# Designing a nanobody against a DUF6292 domain-containing protein

The target is a DUF6292 domain-containing protein from Streptosporangiales.

Target sequence: MAIRHVEPYTDEWLQQPISYVQQVVELLGDEVADWWEGPCDPRDATLRLTDGTALVWDEESGWRLGTFVSGGRGRHTELTGVRYLGHGLLPRPERVPSALQDARAGVGASSAWRPCYRSHRNCRDGFDVALDFYALA

Starting nanobody, numbered sequentially along the chain: EVQLVESGGGLVQTGDSLRLSCAASGSNIEDIISAWFRQAPGKQRELVARVSDYARPGYADFAKVRFTISRDTAKQTVYLQMSSLRPEDTAVYYCAVLDDVDAYWGQGTQVTVSS

Backbone model:
Amino acid sequence: MAIRHVEPYTDEWLQQPISYVQQVVELLGDEVADWWEGPCDPRDATLRLTDGTALVWDEESGWRLGTFVSGGRGRHTELTGVRYLGHGLLPRPERVPSALQDARAGVGASSAWRPCYRSHRNCRDGFDVALDFYALA
Amino acid sequence: EVQLVESGGGLVQTGDSLRLSCAASGSNIEDIISAWFRQAPGKQRELVARVSDYARPGYADFAKVRFTISRDTAKQTVYLQMSSLRPEDTAVYYCAVLDDVDAYWGQGTQVTVSS
Repeated sequence: MAIRHVEPYTDEWLQQPISYVQQVVELLGDEVADWWEGPCDPRDATLRLTDGTALVWDEESGWRLGTFVSGGRGRHTELTGVRYLGHGLLPRPERVPSALQDARAGVGASSAWRPCYRSHRNCRDGFDVALDFYALA
Repeated sequence: EVQLVESGGGLVQTGDSLRLSCAASGSNIEDIISAWFRQAPGKQRELVARVSDYARPGYADFAKVRFTISRDTAKQTVYLQMSSLRPEDTAVYYCAVLDDVDAYWGQGTQVTVSS
């Protein structure tokens, strides 16, 4: 089967993670006060939560939680007290709420240690194919 | 490790129904995302439908009314029920599963819909 290829830094490429992130936003519901895309390299997105914390997803390390310091659309998000949720780059959206609770409690798969699941510079490692499973958002 | 084998494709007429099956081995499909993709000649592969145990199924717009994805976890089998088939549905249909970022694919089954 031919692998679908999306050219890096095109609009299509930049938007691929959005389908995944939107599904997480929907499952978190009213807890998400606002959310936006960050810059690329790596592609990321930020979910500002109502309690003053934020979740950030990026294509190298997955989800992290911390106290929101600064950020905004197209800008790097700065957090303090960072904990990574674990569970890889694309944990199923329905697992993210429980992983968030574990990170708040400092238990489970959560860690202060930054995982490195992939390099954003490796544009042909199959990650974009995995994102296609979420393309229906 | 993970192996997927599709069956049920064939030549049918416009308006017919067809059920595709995908036998999975080497993993527990209830723990991962299952999907059907299709690829028509000269076109890029496109997602048809996906399912997991924890969210309702998702469908491409062309499939929302006419196709149903389902699973039998006891048989480790993923299904695509297709109804009201049209010539535009002619494609190779691929069963696929995703575990985090690791995608696994079947060999594909041809569906050809004649007028």

All structures and outcomes here are computational predictions, untested in the lab.

## CDR1 and CDR2 near the target's Tyr134

What happens when the I33V mutation shortens a side chain in CDR1?

Result: The candidate ranks better and becomes the current lead. Ile33 lies against the target's Arg92 and Tyr134, while valine, one carbon smaller, keeps only Arg92. The binder's Arg50 now reaches Tyr134, and its Val101 meets the target's Ala130, so the trim may let the neighbouring surfaces settle closer.

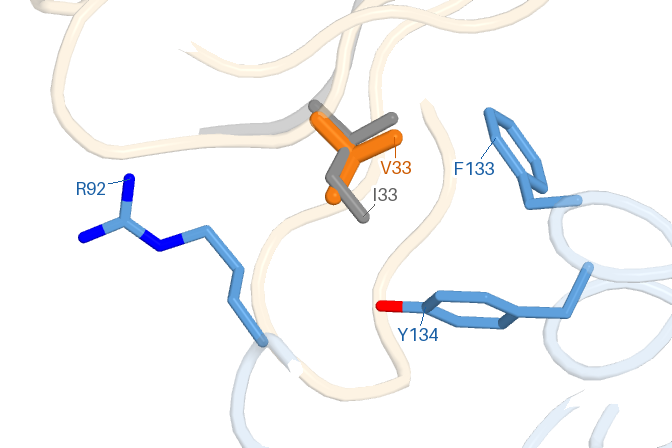
I33V near the target's Arg92, Phe133 and Tyr134, with the old side chain gray, the new one orange and target residues blue. Here and below, any dashes link polar atoms that lie close in one sampled model; a bond that most other predictions lack is treated as absent in the text.

How do R50Y and Y59R in CDR2 fare together with A103V in CDR3?

Result: Predicted binding is far weaker. In the current lead, Arg50 hydrogen-bonds to the target's Gln23 and the backbone of Phe133, and rests against Tyr134 and Leu136. The binder's Tyr59 only grazes Leu136, and its Ala103 touches Phe133. The candidate has no reliably modelled binding position, and the blame cannot be divided among the three mutations.

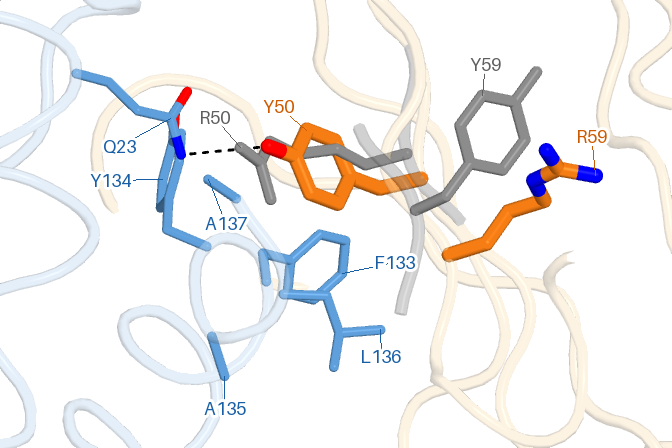
R50Y and Y59R beside the target's Gln23 and the stretch from Phe133 to Ala137.

What does R50I do on its own?

Result: It ranks far worse, again without a trustworthy model of the complex. Isoleucine is hydrophobic, but it lacks arginine's reach, and its side chain cannot hydrogen-bond to the target's Gln23 or Phe133 backbone. Those polar links probably help fix the nanobody in place.

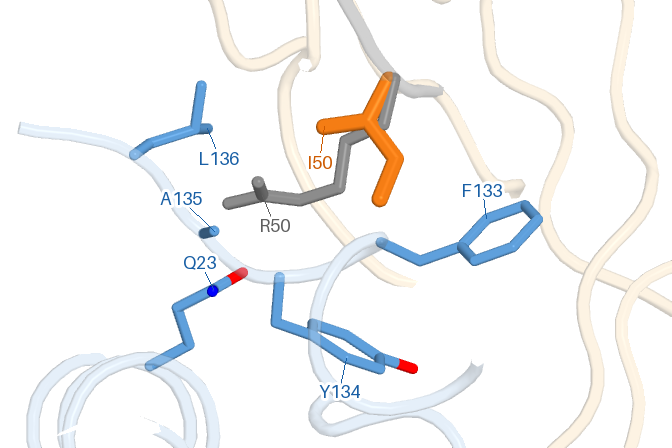
R50I laid onto the earlier design's pose, with the target's Gln23, Phe133, Tyr134 and Leu136.

## CDR3 and the neighbouring loops

What comes of combining V33F in CDR1, Y59D in CDR2 and V101L in CDR3?

Result: The modelled interaction gets much weaker. Val101 sits among the target's Leu89, Leu90, Phe127 and Ala130, and leucine retains only Phe127. The binder's Phe33 swaps the target's Arg92 for Phe133 and Tyr134, while Asp59 makes no lasting contact. Despite some new contacts from CDR2, the binder loses hydrogen bonds from its Glu30 backbone to Arg92 and from Ser52 to Glu94. The interface seems to shift, though no single mutation can be held responsible.

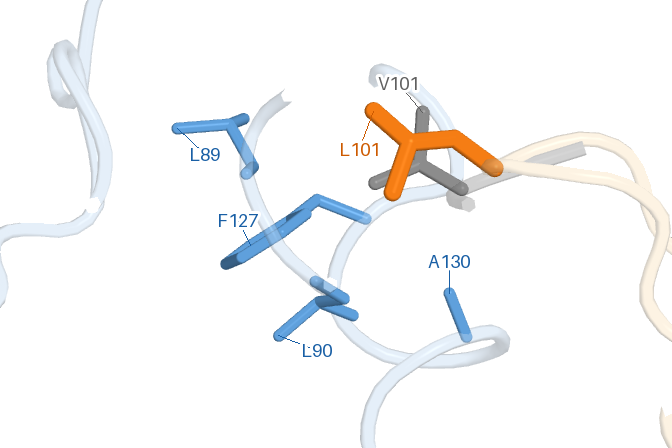
V101L among the target's Leu89, Leu90, Phe127 and Ala130.

And V101F, with no other mutation?

Result: Predicted affinity is far lower. Phenylalanine still touches the target's Leu89 and Phe127 but gives up Leu90 and Ala130. Like leucine, it is bigger than valine yet engages less of this hydrophobic patch, suggesting that a compact shape matters more here than extra nonpolar surface.

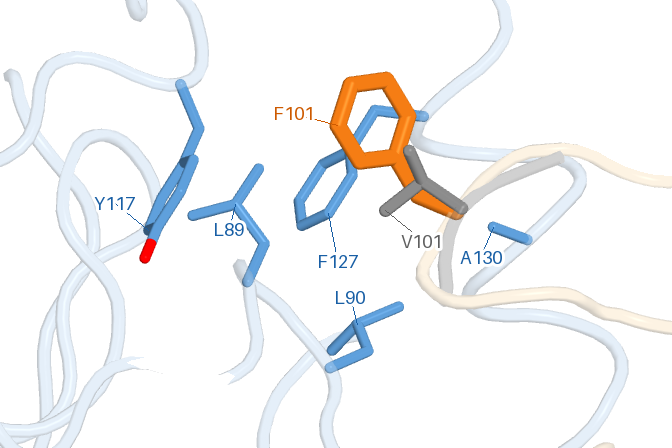
V101F with the target's Leu89, Leu90, Tyr117, Phe127 and Ala130.

How does the design respond to V97W, near the start of CDR3?

Result: This candidate ranks worse. Valine and tryptophan both merely brush the target's Phe133, so the large ring adds little directly. The binder's Asp31 gains salt bridges to the target's Arg92 and Arg95, but Arg50 loses its hydrogen bond to the Phe133 backbone. The added bulk may disturb the surrounding loops at the expense of a more valuable bond.

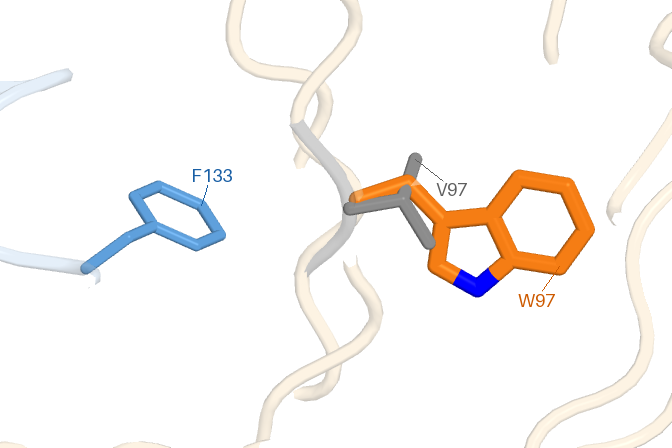
V97W and the target's Phe133.

## Around the target's Phe133

What if R50G removes the side chain at binder position 50 altogether?

Result: The candidate is expected to be a far weaker binder, and its placement on the target is uncertain. Glycine has nothing with which to reach the target's Gln23, Phe133, Tyr134 or Leu136. With tyrosine, isoleucine and glycine all faring badly, the likely requirement is arginine's combination of length and hydrogen-bond donors.

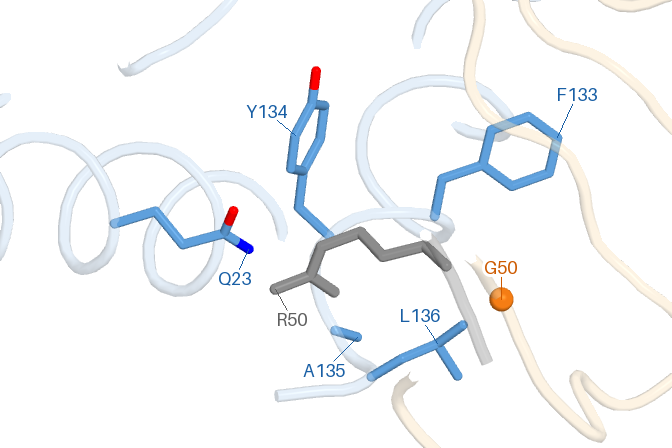
R50G facing the target's Gln23, Phe133, Tyr134 and Leu136.

What is the effect of adding a hydroxyl at the base of CDR3 with A96S?

Result: Predicted binding is weaker. Serine touches the target's Phe133 just as alanine does, and the binder's Leu98 even picks up Tyr134, so the contacts alone do not explain the drop. One possibility is that burying a polar group against an aromatic ring costs it the water it would otherwise bond to.

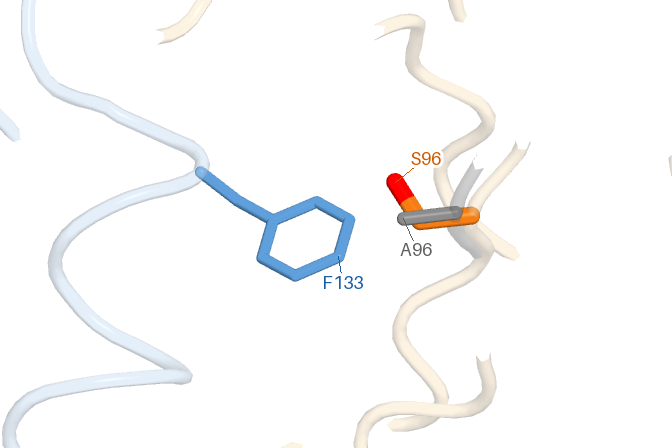
A96S next to the target's Phe133.

## CDR2 and the target's Glu26 and Glu94

What does G58K, a new positive charge in CDR2, bring?

Result: Predicted affinity is higher, and this candidate takes over as the current lead. Gly58 hardly meets the target's Leu136, whereas lysine lies against it and forms a salt bridge with the target's Glu26. Lysine plausibly suits the spot because it offers a hydrocarbon stem to the leucine and a charged tip to the glutamate. The binder's Arg50 also gains a hydrogen bond to the Leu136 backbone, and its Ala55 touches the target's Glu94.

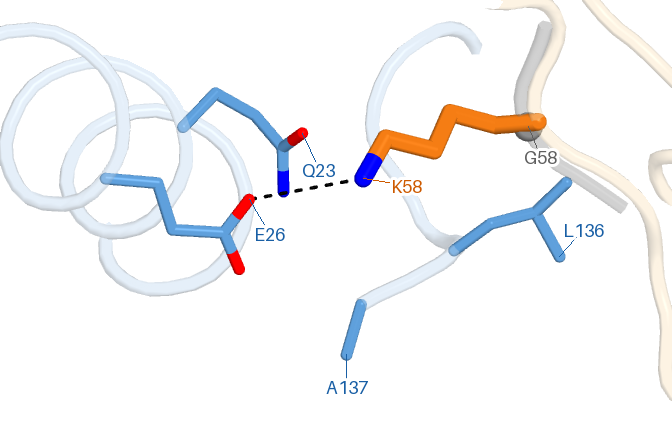
G58K with the target's Gln23, Glu26, Leu136 and Ala137.

How does a candidate with one mutation in each CDR, I32Y, P57R and L98I, compare?

Result: It ranks better, and all three mutations carry forward into the current lead. Their own contacts scarcely change: Tyr32 still skims the target's Arg92, Arg57 has no stable partner, and Ile98 covers the target's Ala130 and Phe133 as leucine does.

The differences appear elsewhere. The binder's Asp53 forms a salt bridge with Arg92, and its Arg56 gains a hydrogen bond to Gln23 and a salt bridge to Glu26, while Ala55 lets go of Glu94. Replacing the rigid proline might free CDR2 to adjust, but none of these mutations is tested alone.

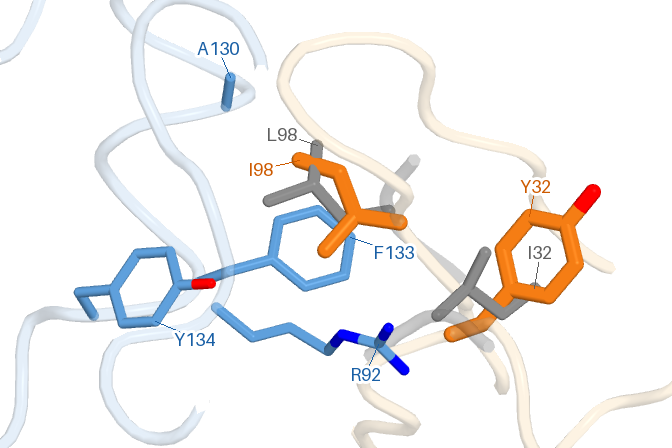
L98I and I32Y with the target's Arg92, Ala130, Phe133 and Tyr134.

What follows when R56E reverses a charge in CDR2?

Result: The modelled interaction gets weaker. Arg56 forms salt bridges with the target's Glu26 and Glu94, hydrogen-bonds to Gln23 and leans on Leu27. Glutamate keeps none of this, presumably because it is shorter and repelled by the acidic residues. The binder's Leu47 also loses touch with the target's Phe133.

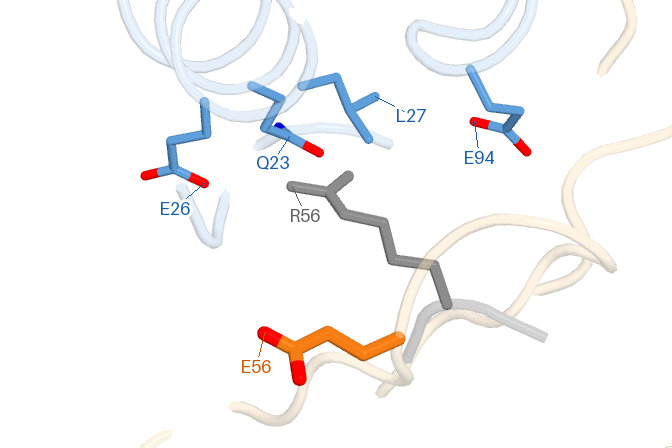
R56E facing the target's Gln23, Glu26, Leu27 and Glu94.

What changes when Y54G takes an aromatic ring out of the same loop?

Result: Predicted binding is about the same, so the current lead stays. Tyr54 rests on the target's Glu94, and glycine loses that contact. Meanwhile the binder's Asp53 comes up against Glu94 and forms a salt bridge with the target's Arg95. Either the ring contributes little or its neighbour makes up the difference.

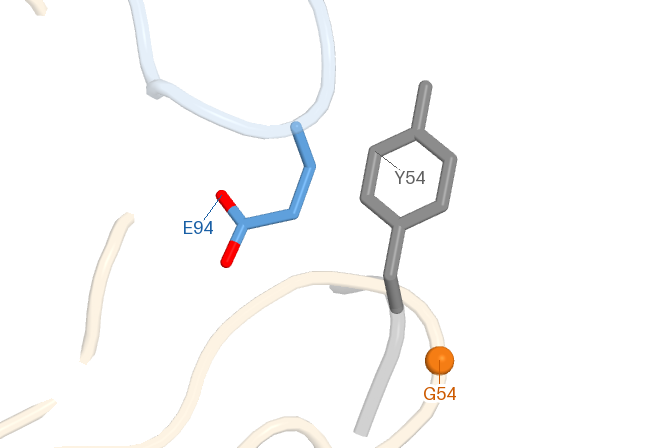
Y54G beside the target's Glu94.

How does Y59W, a larger ring at the end of CDR2, perform?

Result: The candidate is expected to be a weaker binder. Tryptophan makes no more than tyrosine's glancing contact with the target's Leu136. The cost looks indirect: the binder's Arg56 loses its hydrogen bond to Gln23 and its close fit against Glu94, and Leu47 slips off the target's Phe133.

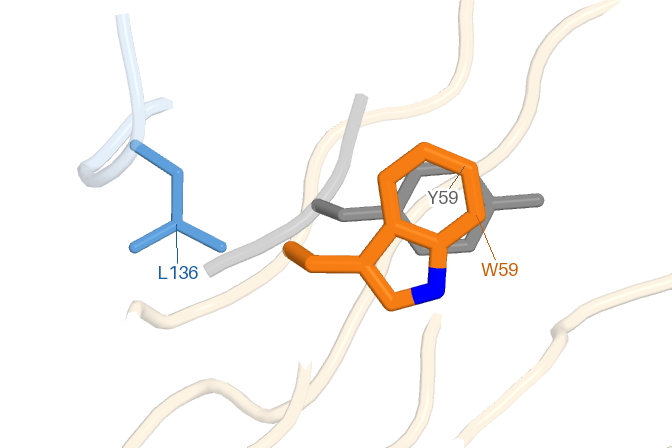
Y59W near the target's Leu136.

## The Phe133 pocket and the CDR2 rim

What about A35S, a small polar substitution at the end of CDR1?

Result: It ranks far worse, and no dependable bound arrangement emerges. Ala35 presses its methyl group against the target's Phe133. As at binder position 96, a hydroxyl is probably unwelcome beside that ring, although there is no reliable structure to confirm it.

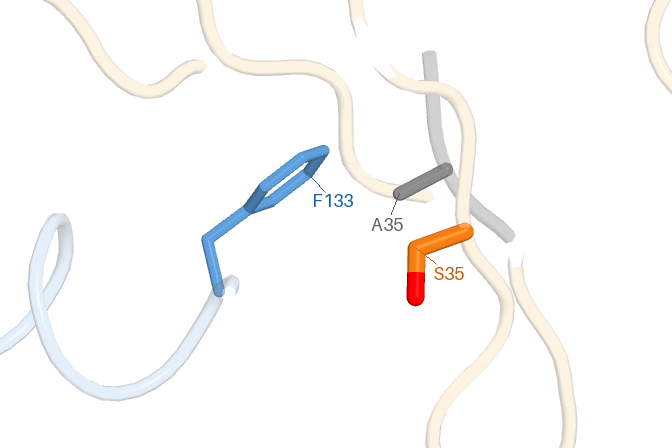
A35S next to the target's Phe133.

What do three conservative mutations, Y54W and R56K in CDR2 and V97I in CDR3, add up to?

Result: Predicted affinity is much lower. Trp54 touches the target's Arg92 as well as Glu94, and Ile97 remains marginal to Phe133. Lys56 keeps the positive charge but holds none of arginine's contacts with Gln23, Glu26, Leu27 and Glu94. The binder's Glu30 and Val33 also lose Arg92, and Ser52 loses Glu94. Charge alone may not suffice at position 56, but the other mutations could share the responsibility.

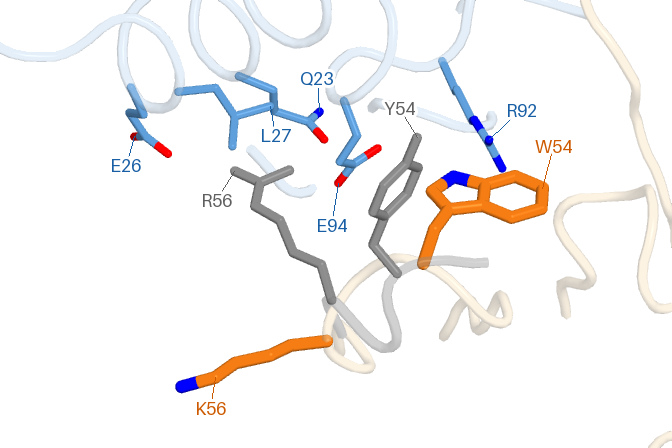
R56K and Y54W with the target's Gln23, Glu26, Leu27, Arg92 and Glu94.

What happens when A96M puts a longer hydrophobic side chain at the base of CDR3?

Result: Predicted binding is far weaker, and the complex cannot be modelled with confidence. Ala96 already touches the target's Phe133, so methionine likely crowds the space that the ring occupies. Together with the serine candidate, this points to a position that needs to be both small and nonpolar.

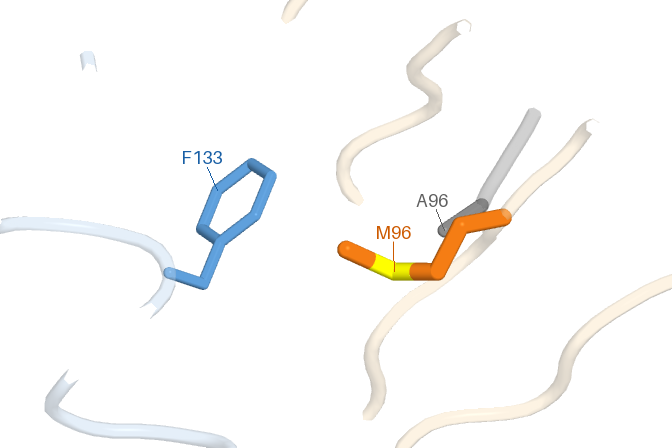
A96M and the target's Phe133.

## What this target wants from a binder

The best design carries I32Y, I33V, P57R, G58K and L98I. It ranks far better than the starting nanobody, and its interface is predicted with confidence.

Final sequence: EVQLVESGGGLVQTGDSLRLSCAASGSNIEDYVSAWFRQAPGKQRELVARVSDYARRKYADFAKVRFTISRDTAKQTVYLQMSSLRPEDTAVYYCAVIDDVDAYWGQGTQVTVSS

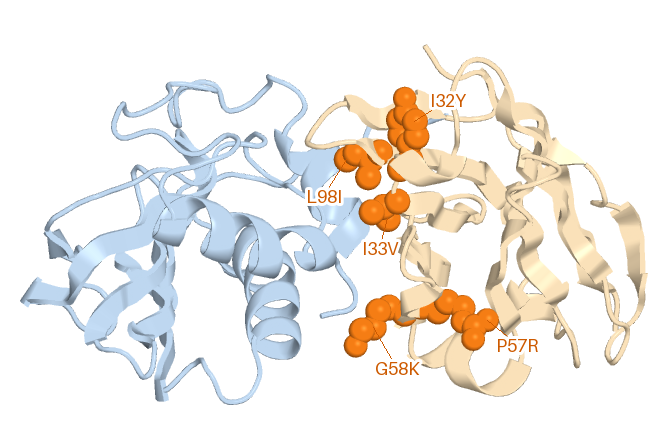
The final complex, with the target pale blue, the binder pale orange and side chains that differ from the start as orange spheres.

The predictions favor a snug, nonpolar pocket for the target's Phe133, built from the binder's Ala35, Phe37, Leu47, Ala96, Ile98, Ala103 and Trp105. Alanine is preferred over the alternatives tried at positions 35 and 96. Compact valines suit binder position 101, against the target's Leu89, Leu90, Phe127 and Ala130, and position 33, against Arg92.

Around that core, they favor long, positively charged side chains in CDR2. Arg50 hydrogen-bonds to the target's Gln23 and Phe133 backbone, Arg56 bridges Glu26 and Glu94, and Lys58 pairs with Glu26 while covering Leu136. The binder's Asp53 supplies the opposite charge for the target's Arg92, and the ring at position 54 appears dispensable.

The predictions argue against replacing Arg50 or Arg56, putting hydroxyls at positions 35 or 96, enlarging positions 96 or 101, and adding tryptophan at positions 59 or 97, where it finds no new contact and nearby hydrogen bonds are lost.